# Mutating a nanobody against a transcriptional regulator

The target is a transcriptional regulator: MSIKPGSIVEMLELGPEPIDPKLALYYAPGTQHRVIGYDPVTWEVELINPDNGSEDPGDGVTFFPGEYKLIVE

The starting nanobody, numbered sequentially along its chain: EVQLVESGGGLVQPGGSLTLSCAASGSSISGYRMAWYRQAPGKKRELVAGITRDGTAVYMDSVKGRFTISRDNAKNSVYLQMNSLRAEDTAVYYCTAGNRYKPPFTGKGYWGQGTLVTVSS

Co-folded model of the target and the binder:
């Protein structure tokens, strides 16, 4: 996969790892989000957290393989 | 909040083995993804191995088949078994804990102080 900051992902059903309910609505299945970070070993993606709006690495919310699909590289 | 303390580093010959341990306190590790990172002199930190809350492990390519990560939630501990050690495995090894909001791959999350592994004749 060729995921990088600036890629667009579409959310799928989230797995069991806890997430705040308000954020779960923001990242509901079918919504699209721009990637601000990713780990090429684990394939975790970091998306903007709407509570802070920051694109700084580490300020976002991370999602696991299977919780998203790549739409735009 | 969780505090992490690594142990088990030392000097070992090529082909040797070491077990690194990570003891956690302050909170249960059961809620966290755990991982080992390493940093060699003059290089960036790199993920060595990670293990999910339910025990699924991932490894960087260069250590697959040689290293094994495990977790024991009852003992609040994480381990890295390192076999067939090579000179390029020389580094400070860090235990980390993370979740959706604290992604260690960006330098966030909880990090131990590190334990030095030296592989040398």
């Amino acid at each position: 996969m060729s995921i990088k900051p600036g890629s667009i992902v579409e959310m799928l059903e989230l797995g069991p790892e806890p997430i705040d309910p308000k954020l779960a609505l923001y990242y509901a299945p079918g919504t699209q989000h721009r990637v601000i970070g990713y780990d090429p070993v684990t394939w975790e993606v970091e998306l903007i957290n709407p509570d802070n709006g920051s694109e700084d690495p580490g300020d976002g919310v991370t999602f696991f393989p299977g919780e998203y699909k790549l739409i735009v590289e | 909040e969780v505090q992490l303390v690594e142990s088990g580093g030392g000097l070992v010959q090529p082909g040797g083995s070491l077990t690194l341990s990570c003891a956690a306190s302050g909170s249960s590790i059961s809620g966290y993804r755990m991982a080992w990172y390493r940093q060699a002199p003059g290089k960036k930190r790199e993920l060595v191995a990670g293990i999910t809350r339910d025990g699924t492990a991932v490894y960087m390519d260069s250590v697959k088949g040689r290293f094994t990560i495990s977790r024991d939630n009852a003992k609040n501990s994480v381990y890295l078994q390192m076999n067939s050690l090579r000179a390029e495995d020389t580094a400070v090894y860090y235990c980390t804990a993370g979740n959706r909001y604290k992604p260690p791959f960006t330098g966030k999350g909880y990090w131990g102080q590190g334990t030095l592994v030296t592989v040398s004749s």

Every structure and outcome here is computed rather than measured.

## Trial 1

Q: What do Tyr101Pro and Thr106Ser do in the binder's CDR3 loop?

A: The pair ranks far worse than the starting design, which remains the incumbent. Tyr101 hydrogen-bonds to the target's Asp20 backbone and rests against its Leu23 and Val61, while Thr106 meets its Pro57 and Gly58. The variant cannot be placed reliably on the target, and neither mutation can be blamed alone.

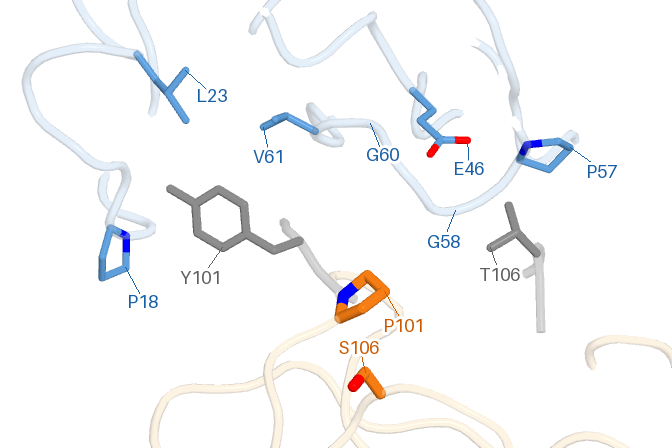
Tyr101Pro and Thr106Ser overlaid on the earlier pose, with old side chains gray, new ones orange, and target residues, including Leu23, Pro57, Gly58 and Val61, blue. Here and below, any dashes link polar atoms that lie close in one sampled model; the text counts only contacts that most of the models share.

## Trial 2

Q: How does Arg33Leu fare in CDR1?

A: The predicted effect is strongly negative. Arg33 forms a salt bridge with target Glu44 and leans on target Phe64. With leucine, no dependable binding arrangement emerges, suggesting that hydrophobic bulk cannot replace the charge pair.

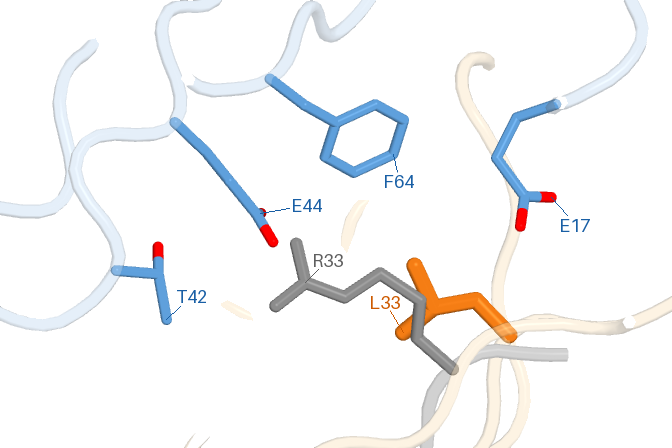
Arg33Leu beside target Glu17, Glu44 and Phe64.

## Trial 3

Q: What follows from Arg100Gly in CDR3?

A: It ranks far worse. Arg100 pairs with target Glu67, hydrogen-bonds to the target backbone at Glu17, Pro18 and Thr62, and lies against the target's Ile19, Val61 and Phe63. Glycine leaves the binder's placement uncertain, probably because much of that network needs the side chain.

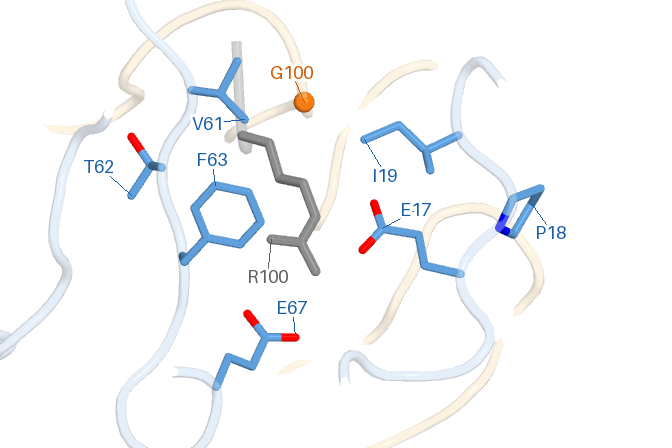
Arg100Gly among target Glu17, Ile19, Thr62 and Glu67.

## Trial 4

Q: What about Thr52Arg in CDR2 with Thr106Trp in CDR3?

A: This design ranks better and becomes the incumbent. Thr52 has no consistent partner, whereas Arg52 reaches target Phe64. Trp106 keeps the contacts with target Pro57 and Gly58 and adds a hydrogen bond to target Glu46, as its ring NH allows. Binder Phe105 meanwhile trades the target's Gly37, Tyr38 and Thr62 for its Pro40. Greater reach plausibly helps, though this trial cannot divide the credit.

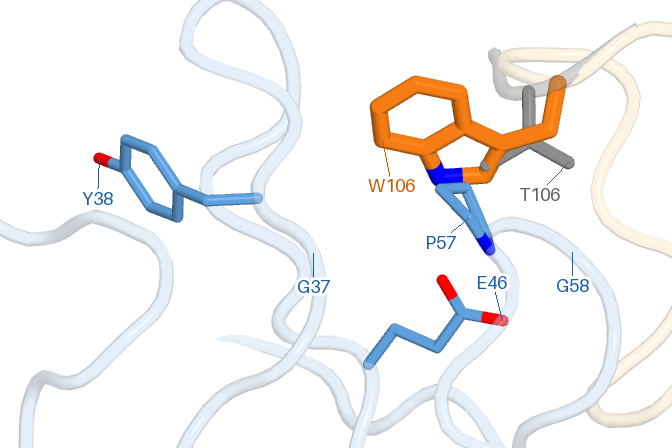
Thr106Trp beside target Glu46, Pro57 and Gly58.

## Trial 5

Q: How does the new incumbent respond to Arg100Asn?

A: The predicted effect is strongly negative. Asparagine can form hydrogen bonds, but it is neutral and probably too short to span arginine's partners, including target Glu67. No convincing complex is predicted.

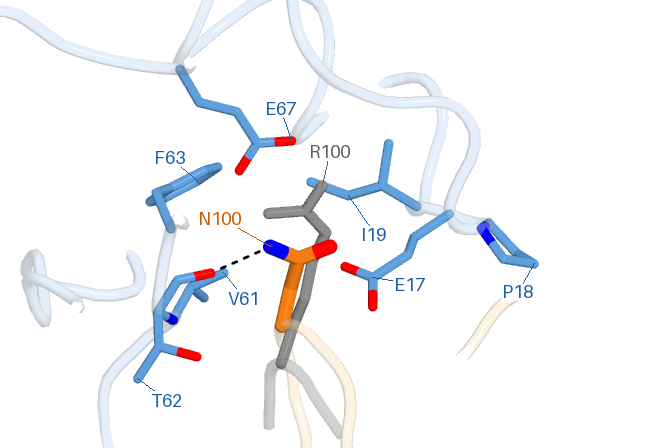
Arg100Asn among target Glu17, Pro18, Thr62 and Glu67.

## Trial 6

Q: What if Arg100Asn comes with Trp106Phe?

A: The combination ranks far worse. Phenylalanine lacks the NH for bonding to target Glu46, and the binding geometry is unresolved. Since Arg100Asn is already damaging alone, this says little about position 106.

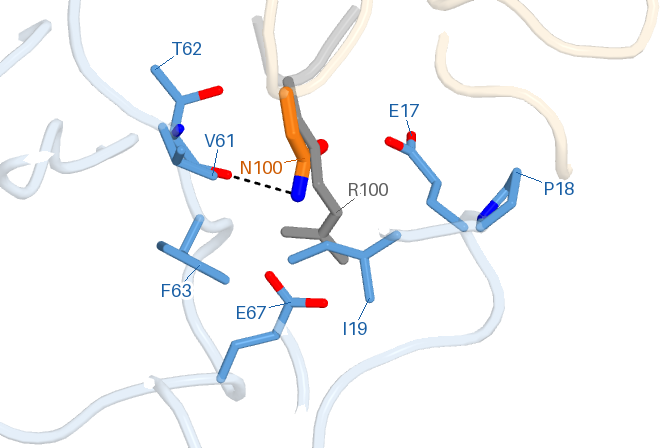
Arg100Asn with target Ile19, Val61, Phe63 and Glu67.

## Trial 7

Q: Where do the CDR3 neighbours Arg100Leu and Tyr101Trp land?

A: They rank far worse than the incumbent. Leucine cannot pair with target Glu67, and tryptophan lacks the hydroxyl that tyrosine offers the target's Asp20 backbone. Either loss could matter, but the variant's modelled position is too uncertain to reveal new contacts.

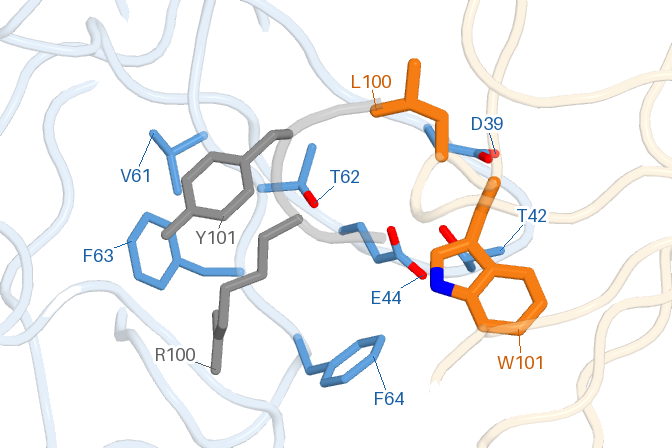
Arg100Leu and Tyr101Trp overlaid on the earlier pose, with target Asp39, Glu44, Thr62 and Phe64.

## Trial 8

Q: What does an aromatic ring do in Arg100Tyr?

A: Its predicted effect is strongly negative. The binder finds no reliable fit, suggesting that a rigid, neutral ring cannot copy arginine's flexible reach toward target Glu67 and the nearby backbone.

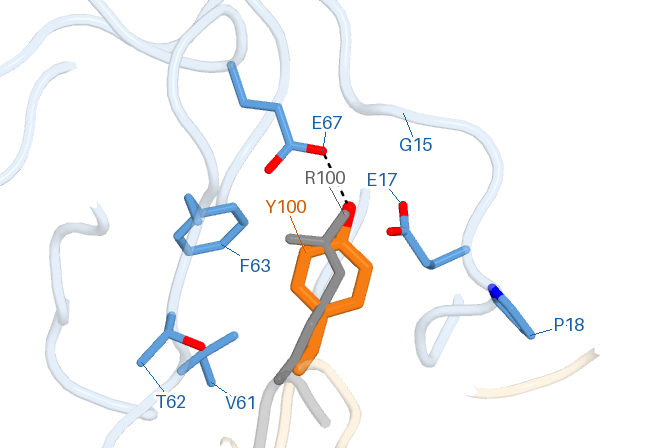
Arg100Tyr among target Glu17, Thr62, Phe63 and Glu67.

## Trial 9

Q: How do Arg33Gly in CDR1 and Arg52Leu in CDR2 perform together?

A: They rank far worse. In the incumbent, Arg33 forms salt bridges with target Glu17 and Glu44 and hydrogen-bonds to target Thr62, and both arginines touch target Phe64. The variant has no trustworthy placement, plausibly because it removes positive charge facing an acidic surface.

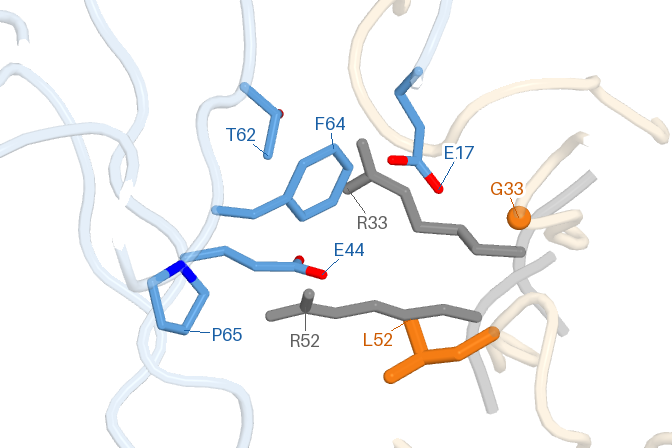
Arg33Gly and Arg52Leu near target Glu17, Glu44 and Phe64.

## Trial 10

Q: What happens with Tyr101Asn alone?

A: The predicted effect is strongly negative. Asparagine only grazes the target's Asn49, Gly60 and Val61, giving up the bond to its Asp20 backbone and the packing against its Leu23. A short polar group seems unable to cover the same ground as tyrosine.

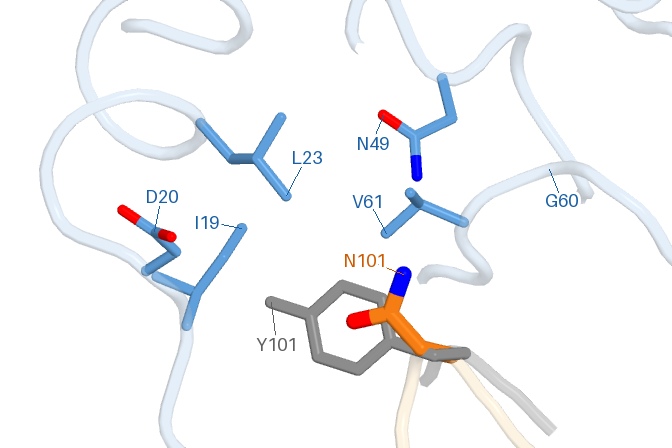
Tyr101Asn near target Asp20, Leu23, Asn49 and Val61.

## Trial 11

Q: What does Pro103Ser do to CDR3?

A: It ranks better and is carried forward. Proline sits against target Thr62, which serine merely brushes, so local contacts do not explain the gain. Elsewhere, binder Arg53 gains a salt bridge to target Glu17 and binder Arg100 reaches target Phe64, while binder Arg33 loses its bonds to target Glu17 and Thr62. A more flexible loop may let the interface resettle.

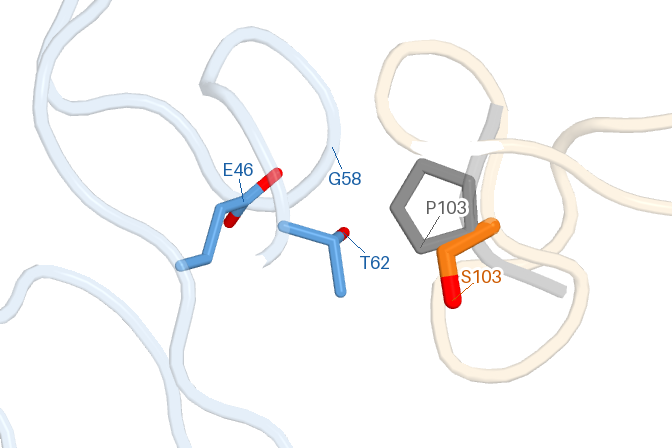
Pro103Ser near target Glu46, Gly58 and Thr62.

## Trial 12

Q: How does the slightly longer side chain of Asn99Gln fare in CDR3?

A: It ranks far worse. Asparagine lightly touches target Glu17 and Thr62, while glutamine skims only Glu17. Binder Arg53 also loses its salt bridge, but these changes do not clearly explain so large a drop.

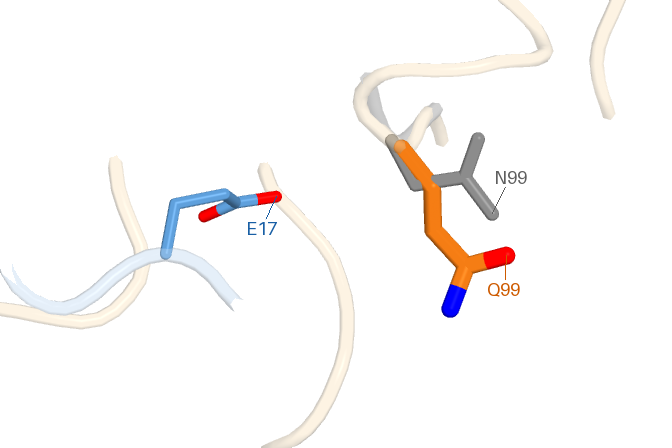
Asn99Gln beside target Glu17.

## Trial 13

Q: What is the effect of Arg52Ser in CDR2?

A: The predicted effect is negative. Serine has no lasting target contact, so the packing against target Phe64 disappears. This suggests that arginine's long side chain contributes in its own right.

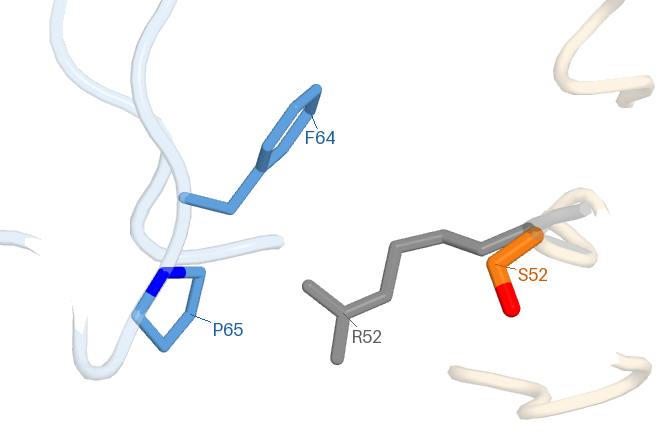
Arg52Ser near target Phe64 and Pro65.

## Trial 14

Q: What happens when Phe105Ala removes a ring from CDR3?

A: The ranking is essentially unchanged, and the incumbent keeps Phe105. Packing against target Asp39 fades to a faint touch. Binder Trp106 picks up the target's Tyr38, Asp39 and Glu44 while losing its Pro57 contact and Glu46 hydrogen bond, a rearrangement that may compensate.

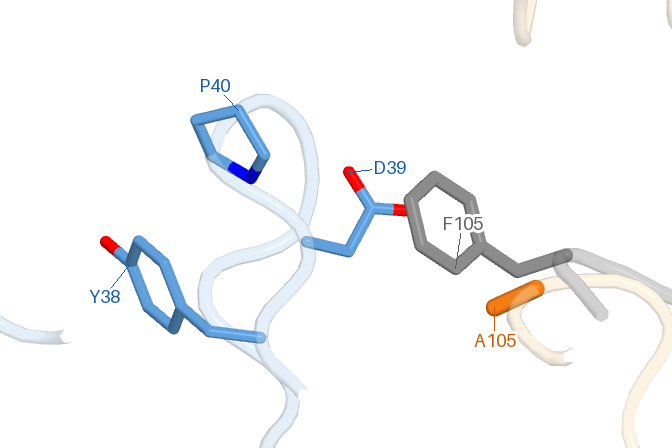
Phe105Ala near target Tyr38, Asp39 and Pro40.

## Trial 15

Q: How does Tyr101Gly compare with the incumbent?

A: It ranks worse. Tyrosine's contacts with target Asp20, Leu23 and Val61 give way to glancing ones with target Gly58 and Gly60. As with asparagine, the missing ring and hydroxyl are the likely cause.

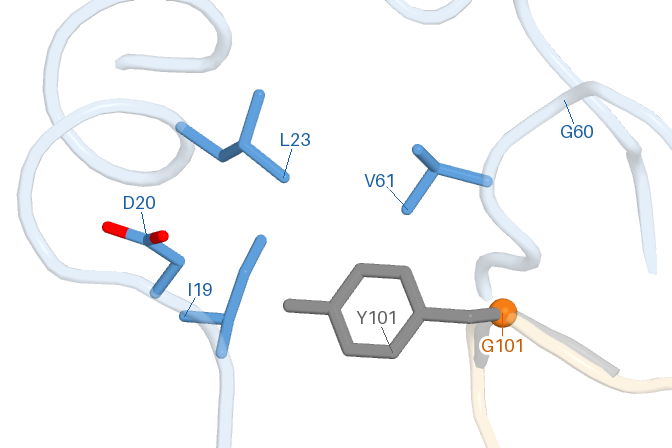
Tyr101Gly near target Asp20, Leu23, Gly60 and Val61.

## Trial 16

Q: What does Lys108Leu do late in CDR3?

A: The predicted effect is strongly negative. Leucine still lies against target Gly58 but cannot keep lysine's salt bridge with target Asp59. Charge therefore seems important here, although binder Arg33, Arg53 and Arg100 also shift their contacts.

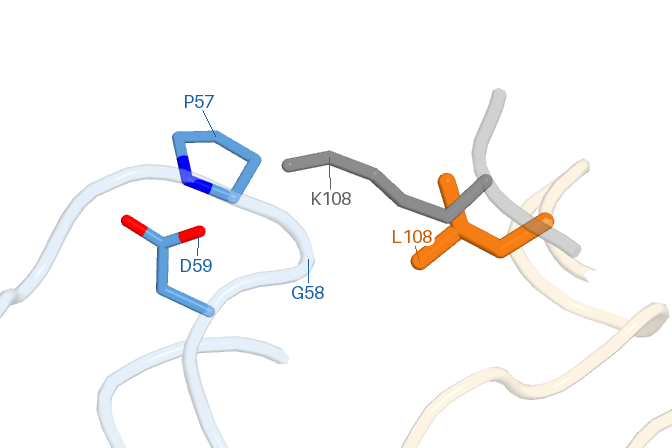
Lys108Leu beside target Pro57, Gly58 and Asp59.

## Trial 17

Q: Where does the branched side chain of Arg100Ile rank?

A: It ranks far worse. Isoleucine still packs against target Glu17, Ile19 and Val61 and keeps the backbone pairing with target Thr62. Arginine's side-chain hydrogen bonds and its salt bridge to target Glu67 are gone, implying that packing cannot make up for the charged tip.

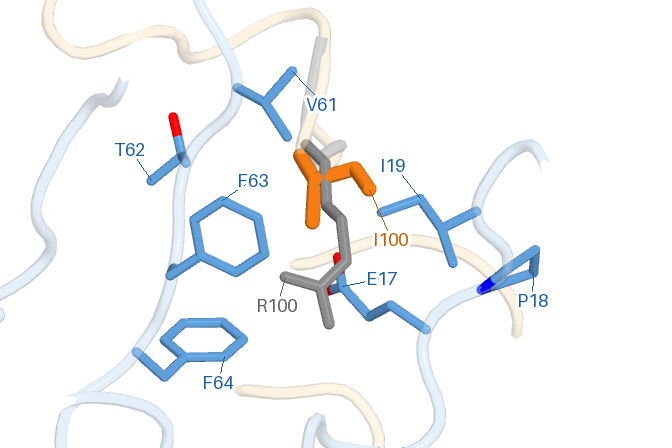
Arg100Ile among target Glu17, Ile19, Val61 and Thr62.

## Trial 18

Q: What comes of Arg53Thr in CDR2 with Trp106Thr in CDR3?

A: The predicted effect is negative. Thr53 replaces the salt bridge to target Glu17 with a hydrogen bond and packing, and loses target Pro16 and Pro18. Thr106 retains target Pro57 and Gly58 but loses target Gly37 and Glu46. Either mutation could be responsible.

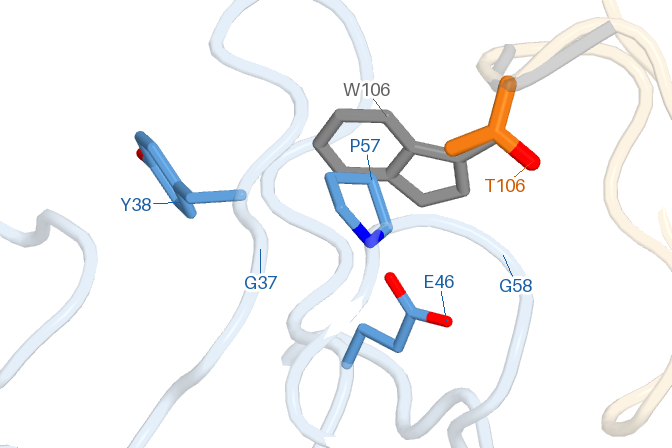
Trp106Thr near target Gly37, Glu46, Pro57 and Gly58.

## Trial 19

Q: How does Arg53Ile fare in CDR2?

A: It ranks better and becomes the incumbent. Isoleucine rests against target Glu17, giving up arginine's salt bridge there and its contacts with target Pro16 and Pro18. Binder Arg33 regains a salt bridge to that glutamate, and the backbone of binder Arg100 regains a hydrogen bond to it. Removing a competing arginine may free Glu17 for these partners.

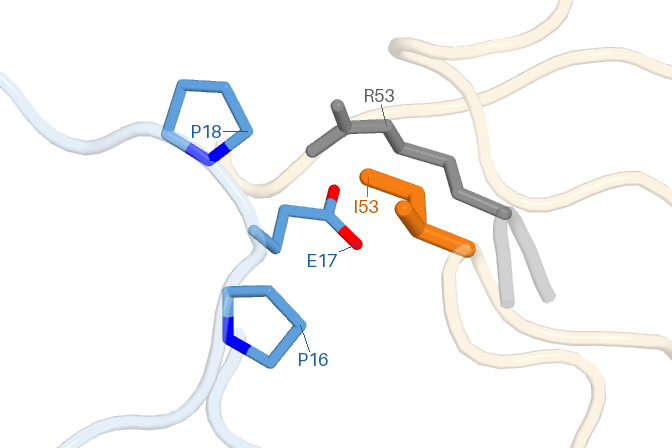
Arg53Ile beside target Pro16, Glu17 and Pro18.

## The resulting design

The best design carries Thr52Arg, Arg53Ile, Pro103Ser and Thr106Trp. It ranks far better than the start, and its interface is predicted with confidence.

Its sequence: EVQLVESGGGLVQPGGSLTLSCAASGSSISGYRMAWYRQAPGKKRELVAGIRIDGTAVYMDSVKGRFTISRDNAKNSVYLQMNSLRAEDTAVYYCTAGNRYKSPFWGKGYWGQGTLVTVSS

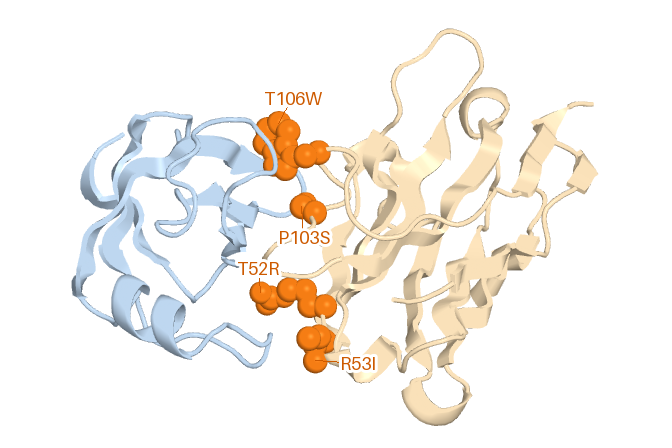
The final complex, with the target pale blue, the binder pale orange and the mutated side chains as orange spheres.

## What this target wants

The predictions favor positive charges placed precisely against this acidic surface: binder Arg100 at target Glu67, binder Arg33 at target Glu17 and Glu44, and binder Lys108 at target Asp59. Arg100 has the strongest support, since every replacement tried ranks far worse.

They also favor aromatic side chains that can hydrogen-bond, with binder Tyr101 reaching the target's Asp20 backbone and binder Trp106 reaching its Glu46, although tryptophan's benefit is never isolated. Binder position 52 prefers a long arginine against target Phe64, position 53 does better with isoleucine than arginine, and position 103 prefers serine to proline. Position 105 tolerates alanine.

The predictions argue against neutralizing binder positions 33, 100 or 108, shrinking Tyr101 or Arg52, and lengthening Asn99 to glutamine, however slight its contacts look.